# Minibinder variants against a Flavobacteriaceae arsenate reductase

The target was a Flavobacteriaceae arsenate reductase, or possibly one domain of it. The site was an exposed helix, the loop following it, and nearby residues from the far end of the chain.

Target sequence: MGVISTDKNEIKLFFHSESSIGKQVLAYVLASEKKILTIDISKTNVTGTQWVELAKGLGVSISDLIDQEHPDFVKNYGDHPNLDQEDWLKLLDKQPEVLTKPIAIIGNQYVQLESEADFVKYIEPDSKDVK

Starting minibinder, 90 residues: SVVGALDRAYKVLSLLAEPGSEIAIKLAELRRRVDLLEGGRLSPRERRREIEESVRIVREVAARAIREHPEFRPPLEYTVAEVDLRFAAQ

Predicted starting complex, target first:
Amino acid sequence: MGVISTDKNEIKLFFHSESSIGKQVLAYVLASEKKILTIDISKTNVTGTQWVELAKGLGVSISDLIDQEHPDFVKNYGDHPNLDQEDWLKLLDKQPEVLTKPIAIIGNQYVQLESEADFVKYIEPDSKDVK
Amino acid sequence: SVVGALDRAYKVLSLLAEPGSEIAIKLAELRRRVDLLEGGRLSPRERRREIEESVRIVREVAARAIREHPEFRPPLEYTVAEVDLRFAAQ
């Protein structure tokens, strides 16, 4: 099933580089010594199959990945849209900025990052020499 | 290594560098100094001096970046702390 490559020693980060939390998390990524693969969803197409895998790993629905309080979303869809999974996937594909939170894959663990502080928990300063 | 931490600091601070700004100017100097350090051609005394100057630039630019972009204070403080940690371990 998994179309997203996982490595127990690797962190993958899905984020939107234009968002405030995305920029702040990226700053931590760049400061970190850990191997972090970043996927900037504003620049890289994430497929519907990949979104399904992310949602499954997080234990949430596709609609839970979407910021349904975003002004542009509410303007276009109201407060209780009757969309199916395919509709939500198309929205993420066309308007990735509606992603509510960055998603990290740390080893086999999927997490949504509530803040940049959540990400810091996974990127400790390394006191050992860097090869 | 302190040089690795300096390189990472350069990359972080570059996210906030407007073209032509004071931050961008100082980061160009930082990049040049880090390139010299990565090249491995400096005497021990020259290397120590370049590390010290690079750390000073990181601290100065980060402080300015925090003033101009207060919302980035936490990751910028983390960045400086990483440089300081590696510098102290020299």

All structures and binding effects described here were computed rather than measured in a laboratory.

At the start, the binder's helix 1 laid Lys11, Val12 and Leu15 along the target helix, while its Arg8 reached target Glu33. Binder Phe72, in a loop, and Pro75, Tyr78 and Arg86, on helix 4, completed the interface. Each design was made from and compared with the best so far, called the reference.

## Design 1: Arg8Asn

The predicted change in binding for Arg8Asn was a decrease. Arginine had packed against target Ala31, Ser32 and Glu33, with a hydrogen bond to the Ala31 backbone and a salt bridge to Glu33. The variant could not be placed reliably, but short, neutral asparagine probably lacked the reach and charge to substitute.

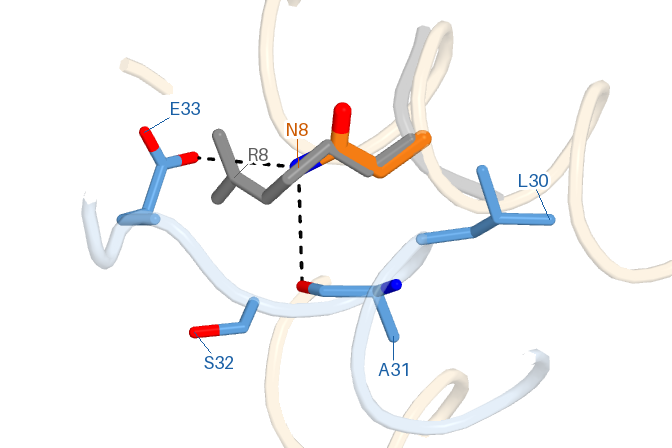
Arg8Asn beside target Ala31, Ser32 and Glu33, with the old side chain gray, the new one orange and target residues blue. Here and below, any dashes link polar atoms that lie close in one sampled model; the text goes by what most predictions agree on, which may be fewer bonds.

## Design 2: Pro75Glu

Relative to the reference, Pro75Glu reduced predicted binding. Proline had rested on target Ala27 and Tyr28. No dependable model emerged for glutamate, whose length and charge probably suited that largely nonpolar patch poorly.

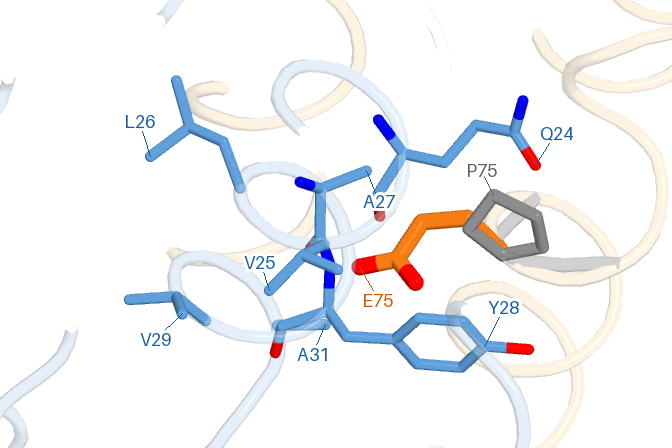
Pro75Glu overlaid on the earlier pose, near target Ala27 and Tyr28.

## Design 3: Arg8Met and Val12Trp

Arg8Met with Val12Trp was computed to bind more weakly than the reference, and its placement was uncertain. Methionine could not keep the salt bridge to target Glu33, and tryptophan added bulk where valine had met target Ala27, Leu30 and Ala31. Either swap could have been responsible.

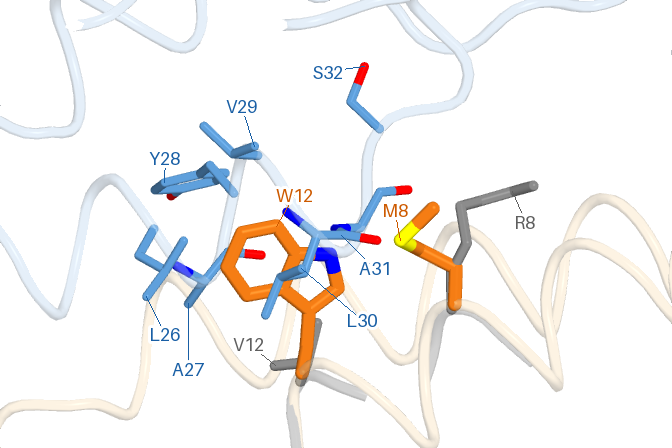
Arg8Met and Val12Trp overlaid on the earlier pose, near target Ala27, Leu30 and Ala31.

## Design 4: Leu15Tyr

Leu15Tyr seemed neutral for predicted binding. Leucine had made hydrophobic contact with target Leu26, Ala27 and Leu30. The tyrosine variant had no trustworthy pose, so contacts could not explain the tie, and leucine stayed.

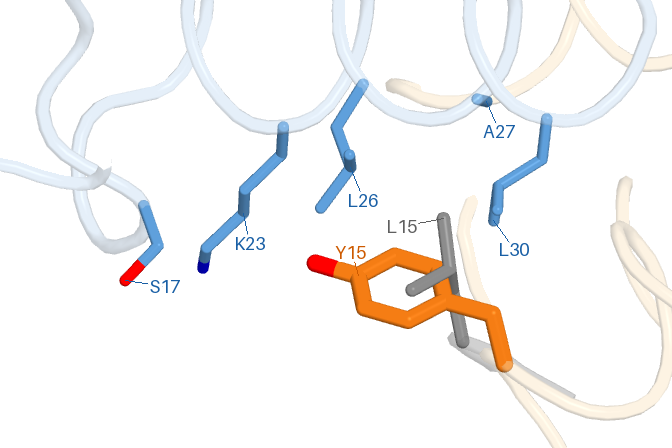
Leu15Tyr beside target Leu26, Ala27 and Leu30.

## Design 5: Pro75Trp

Predicted binding strength for Pro75Trp was lower than for the reference. Proline's compact ring had fitted against target Ala27 and Tyr28. An indole may have been too large there, though the variant's position remained unresolved.

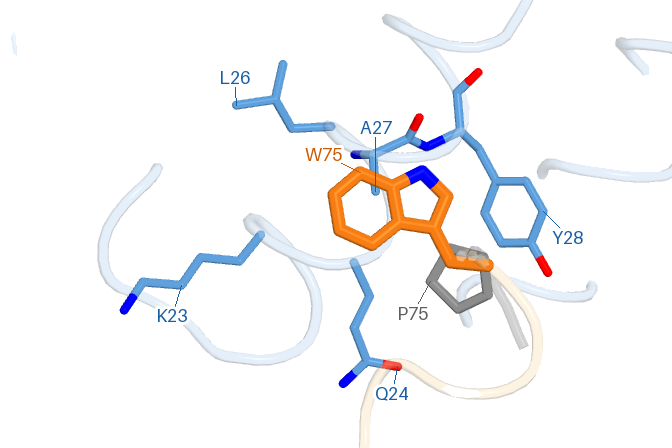
Pro75Trp overlaid on the earlier pose, near target Gln24, Ala27 and Tyr28.

## Design 6: Ser1Phe

Ser1Phe brought essentially no change in predicted binding. At the binder's N-terminus, serine had only grazed target Glu33, whereas phenylalanine leaned on target Lys131. A contact between chain ends probably added little, and the swap was not kept.

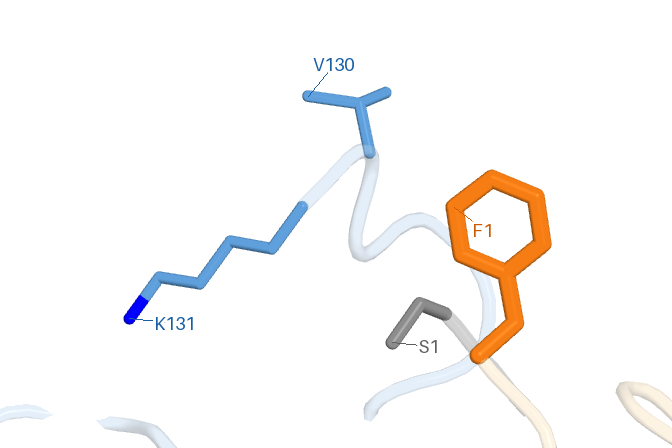
Ser1Phe beside target Val130 and Lys131.

## Design 7: Val12Ala

Val12Ala improved predicted binding and gave the new reference. Alanine touched target Ala27, Leu30 and Ala31, just as valine had. Elsewhere, binder Pro75 reached target Gln24, binder Tyr78 reached target Ser32, and binder Ser1 formed a backbone-to-backbone hydrogen bond with target Lys131. The smaller side chain may have let the helices settle closer together.

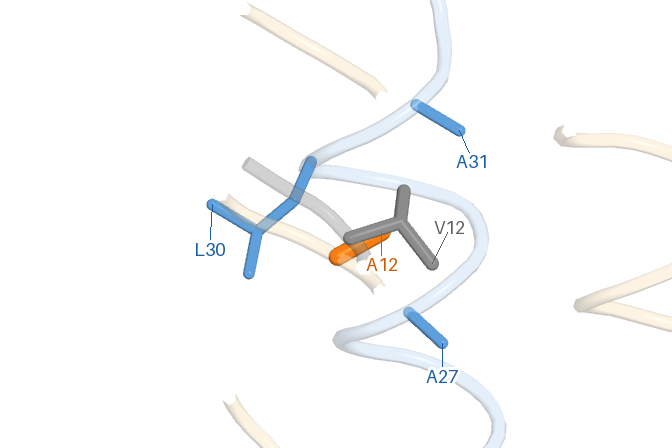
Val12Ala facing target Ala27, Leu30 and Ala31.

## Design 8: Ala12Ile

Against the reference, Ala12Ile was far weaker in modelled binding and could not be placed with confidence. Alanine's methyl group had sat against target Ala27, Leu30 and Ala31. Isoleucine, branched like valine but larger, probably crowded that spot.

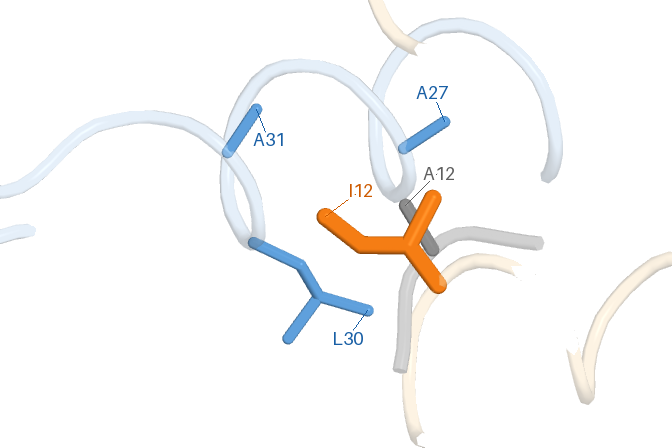
Ala12Ile facing target Ala27, Leu30 and Ala31.

## Design 9: Pro75Trp

Pro75Trp, now alongside binder Ala12, seemed to hurt predicted binding badly and gave no reliable complex. Proline had nestled among target Gln24, Ala27 and Tyr28. Shrinking binder position 12 had apparently made no room for an indole here.

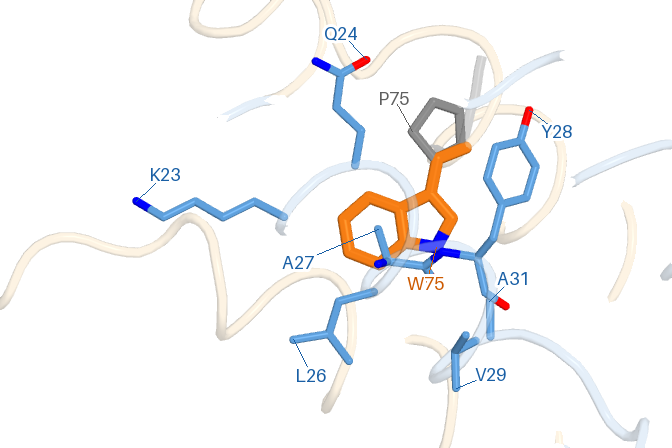
Pro75Trp overlaid on the earlier pose, near target Gln24, Ala27, Tyr28 and Ala31.

## Design 10: Pro74Gly

Computed binding strength for Pro74Gly was far higher than for the reference, and the swap was carried forward. This helix 4 proline had only brushed target Tyr28 and Glu116. Glycine hydrogen-bonded to Tyr28 through its backbone, and neighbouring binder Pro75 gained contact with Glu116. Removing the ring plausibly freed the backbone to approach the target.

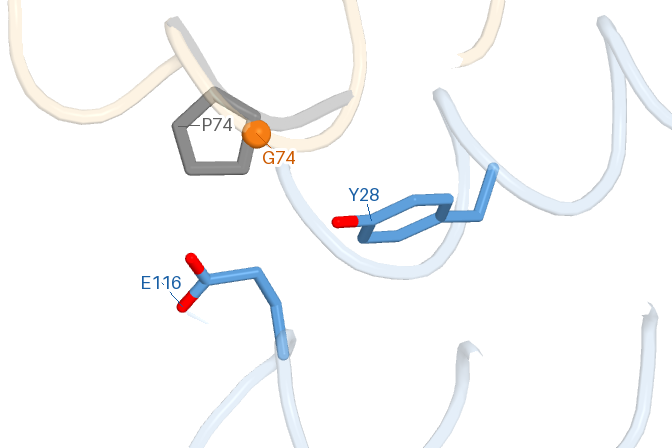
Pro74Gly beside target Tyr28 and Glu116.

## Design 11: Ala12Trp

The predicted effect of Ala12Trp was a large decrease in binding. Alanine had touched target Leu30 and Ala31 in this reference. Tryptophan also reached target Ala27, and binder Glu71 gained a backbone hydrogen bond to target Gln24. However, binder Arg8 lost its packing against target Ala31 and Ser32, and binder Leu15 left target Leu26. The large ring seemed to make its own contacts at its neighbours' expense.

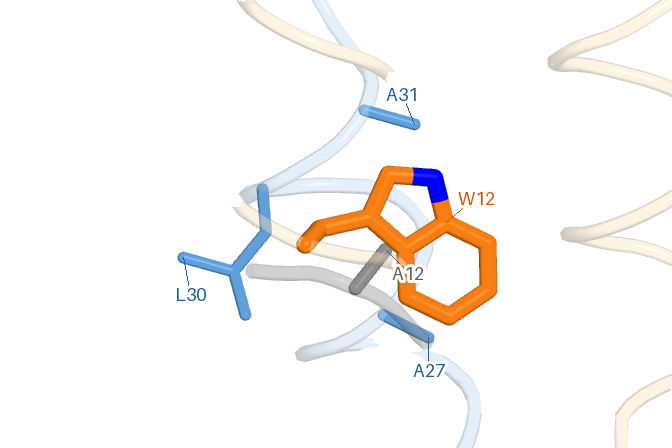
Ala12Trp facing target Ala27, Leu30 and Ala31.

## Design 12: Tyr78Met

Tyr78Met sharply reduced expected binding and left the pose in doubt. Tyrosine had packed against target Tyr28, Ala31, Ser32 and Ile123, hydrogen-bonding to Ser32 and the Ile123 backbone. Methionine offered neither the flat ring nor the hydroxyl, which probably accounted for the loss.

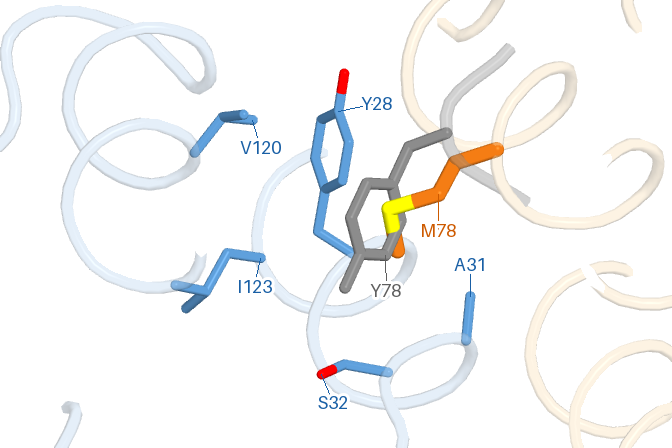
Tyr78Met among target Tyr28, Ala31, Ser32 and Ile123.

## Design 13: Ala12Phe and Pro75Val

Ala12Phe with Pro75Val was predicted to bind far more weakly than the reference, with no clear placement. Alanine had faced target Leu30 and Ala31, and proline had touched target Gln24, Ala27, Tyr28 and Glu116. Both close fits may have been disturbed, but the effects could not be separated.

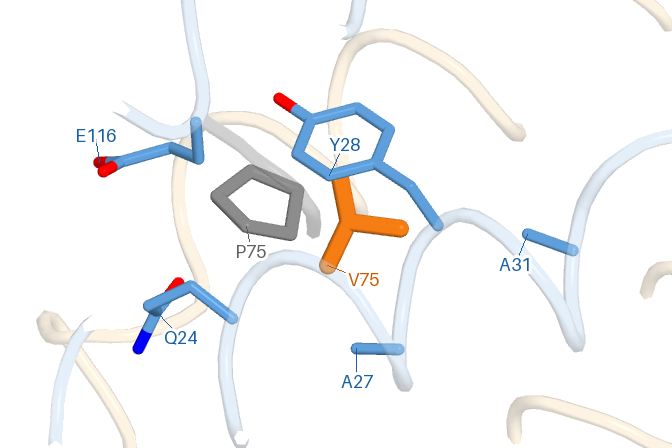
Pro75Val beside target Gln24, Ala27, Tyr28 and Glu116.

## Design 14: Pro75Leu and Tyr78Leu

Pro75Leu with Tyr78Leu seemed very harmful to computed binding, and the modelled complex was unreliable. Both original rings had packed against target Tyr28, and leucine could not replace tyrosine's hydrogen bonds to target Ser32 and Ile123. Hydrophobic character alone was apparently insufficient for this pair.

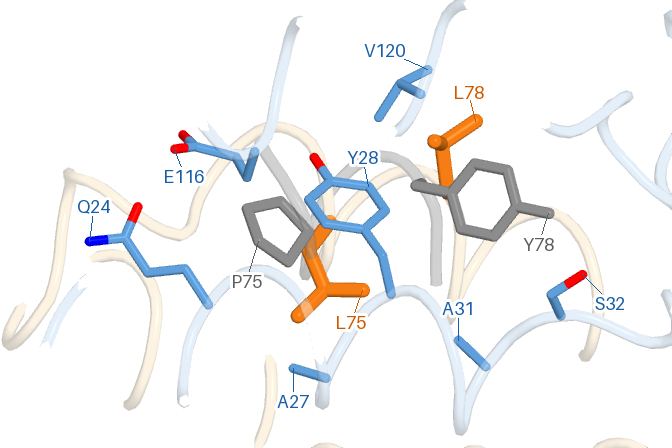
Pro75Leu and Tyr78Leu near target Ala27, Tyr28, Ala31 and Ser32.

## Design 15: Gly74Gln and Pro75Arg

Predicted binding strength for Gly74Gln with Pro75Arg was far below the reference's. Glycine's backbone had bonded to target Tyr28, with proline packed alongside. Long polar side chains may have blocked that close approach, although no convincing pose showed this and neither swap was tested alone.

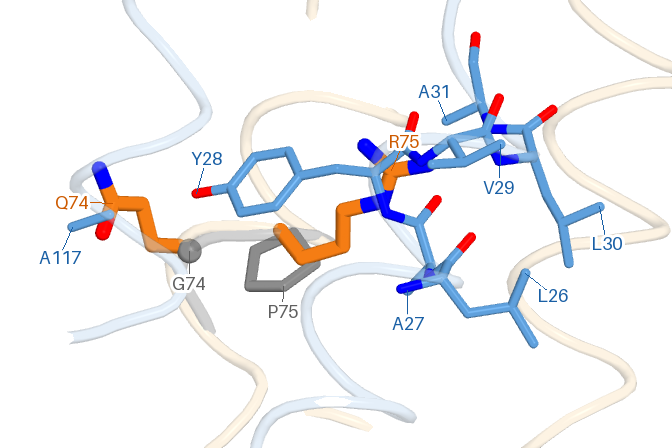
Gly74Gln and Pro75Arg overlaid on the earlier pose, near target Ala27, Tyr28 and Ala117.

## Design 16: Glu71Asp and Glu82Val

The computed change in binding for Glu71Asp with Glu82Val was an increase, and both swaps entered the reference. In the binder's loop, Glu71 had packed against target Gln24, whereas Asp71 made a backbone hydrogen bond to it. On helix 4, Glu82 had put a negative charge near target Glu33, and valine packed against that residue instead. Binder Arg8 lost its hydrogen bond to target Ala31 and its contact with target Ser32. Relief of charge repulsion plausibly helped, but neither swap could be credited alone.

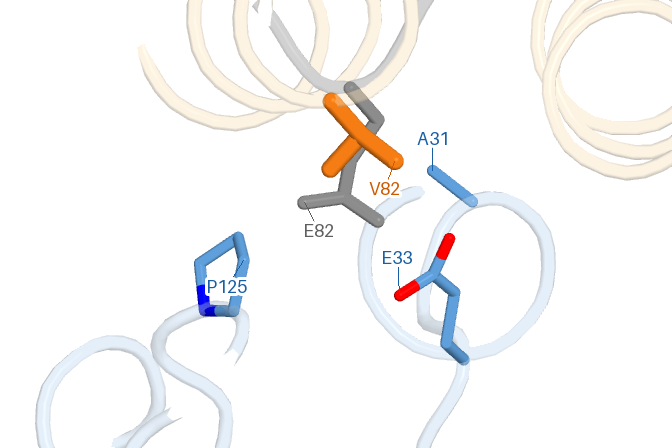
Glu82Val beside target Ala31, Glu33 and Pro125.

## Design 17: Pro75Val

On its own, Pro75Val reduced predicted binding. Valine kept proline's contacts with target Ala27 and Tyr28 but lost target Gln24 and Glu116. The backbones of binder Gly74 and Val75 gained hydrogen bonds to Tyr28, while binder Asp71 lost its bond to Gln24. The new bonds apparently did not make up for proline's broader fit.

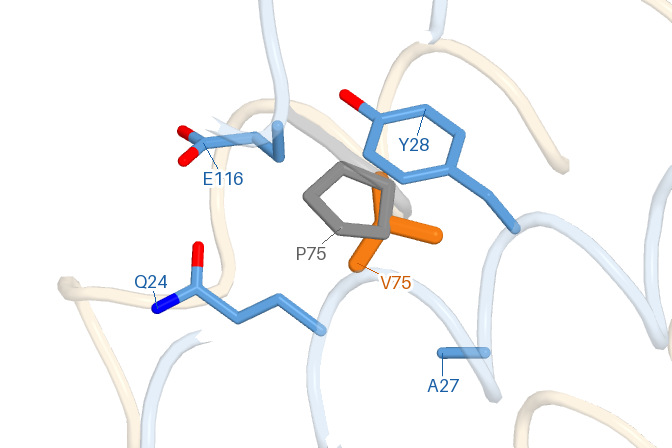
Pro75Val among target Gln24, Ala27, Tyr28 and Glu116.

## Design 18: Pro75Met and Tyr78His

Pro75Met with Tyr78His was far weaker than the reference in predicted binding, and its pose was unsettled. Flexible methionine replaced a rigid ring against target Ala27 and Tyr28, while histidine was probably too short to copy tyrosine's bonds to target Ser32 and Ile123. Either or both could have mattered.

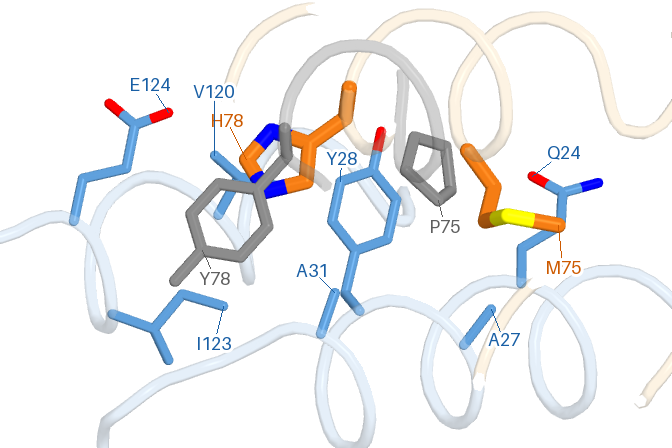
Pro75Met and Tyr78His near target Gln24, Ala27, Tyr28 and Ile123.

## Design 19: Tyr78Asp

Tyr78Asp seemed to damage predicted binding severely, and no credible arrangement emerged. The swap removed the ring that had spanned target Tyr28, Ala31, Ser32 and Ile123. A short carboxylate probably left that space unfilled and may have been repelled by nearby target Glu33.

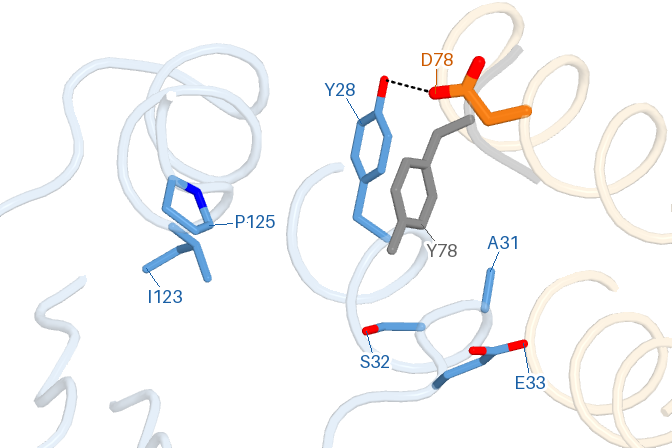
Tyr78Asp among target Tyr28, Ser32, Glu33 and Ile123.

## The final reference

Design 16 ranked highest, carrying Val12Ala, Glu71Asp, Pro74Gly and Glu82Val. It was predicted to bind far better than the start, and its interface was modelled with confidence.

Final sequence: SVVGALDRAYKALSLLAEPGSEIAIKLAELRRRVDLLEGGRLSPRERRREIEESVRIVREVAARAIREHPDFRGPLEYTVAVVDLRFAAQ

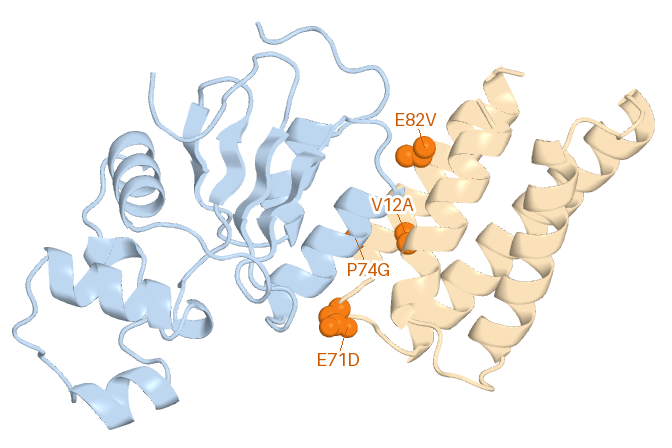
The whole final complex, with the target pale blue, the binder pale orange and side chains that differ from the start as orange spheres.

## What the predictions favored

Against the target helix around Ala27, Tyr28 and Ala31, the predictions favored compact binder residues: alanine at 12, glycine at 74 and proline at 75. Binder Leu15 and Phe72 supplied flanking hydrophobic packing, although tyrosine at 15 ranked about level. Binder position 78 did best with tyrosine, whose ring packed against the target while it hydrogen-bonded to target Ser32 and the Ile123 backbone.

At the site's acidic edge, the predictions favored positive or nonpolar partners. Binder Arg8 and Val82 lay against target Glu33, binder Arg86 formed salt bridges with target Glu33 and Asp126, and binder Leu85 rested on target Pro125. Binder Val82 and Asp71, the latter bonded to target Gln24, were supported only as a pair.

The changes to avoid in the binder were added bulk at 12, replacement of Pro75 or Tyr78, loss of the long, positive side chain at 8 and, probably, negative charge facing target Glu33.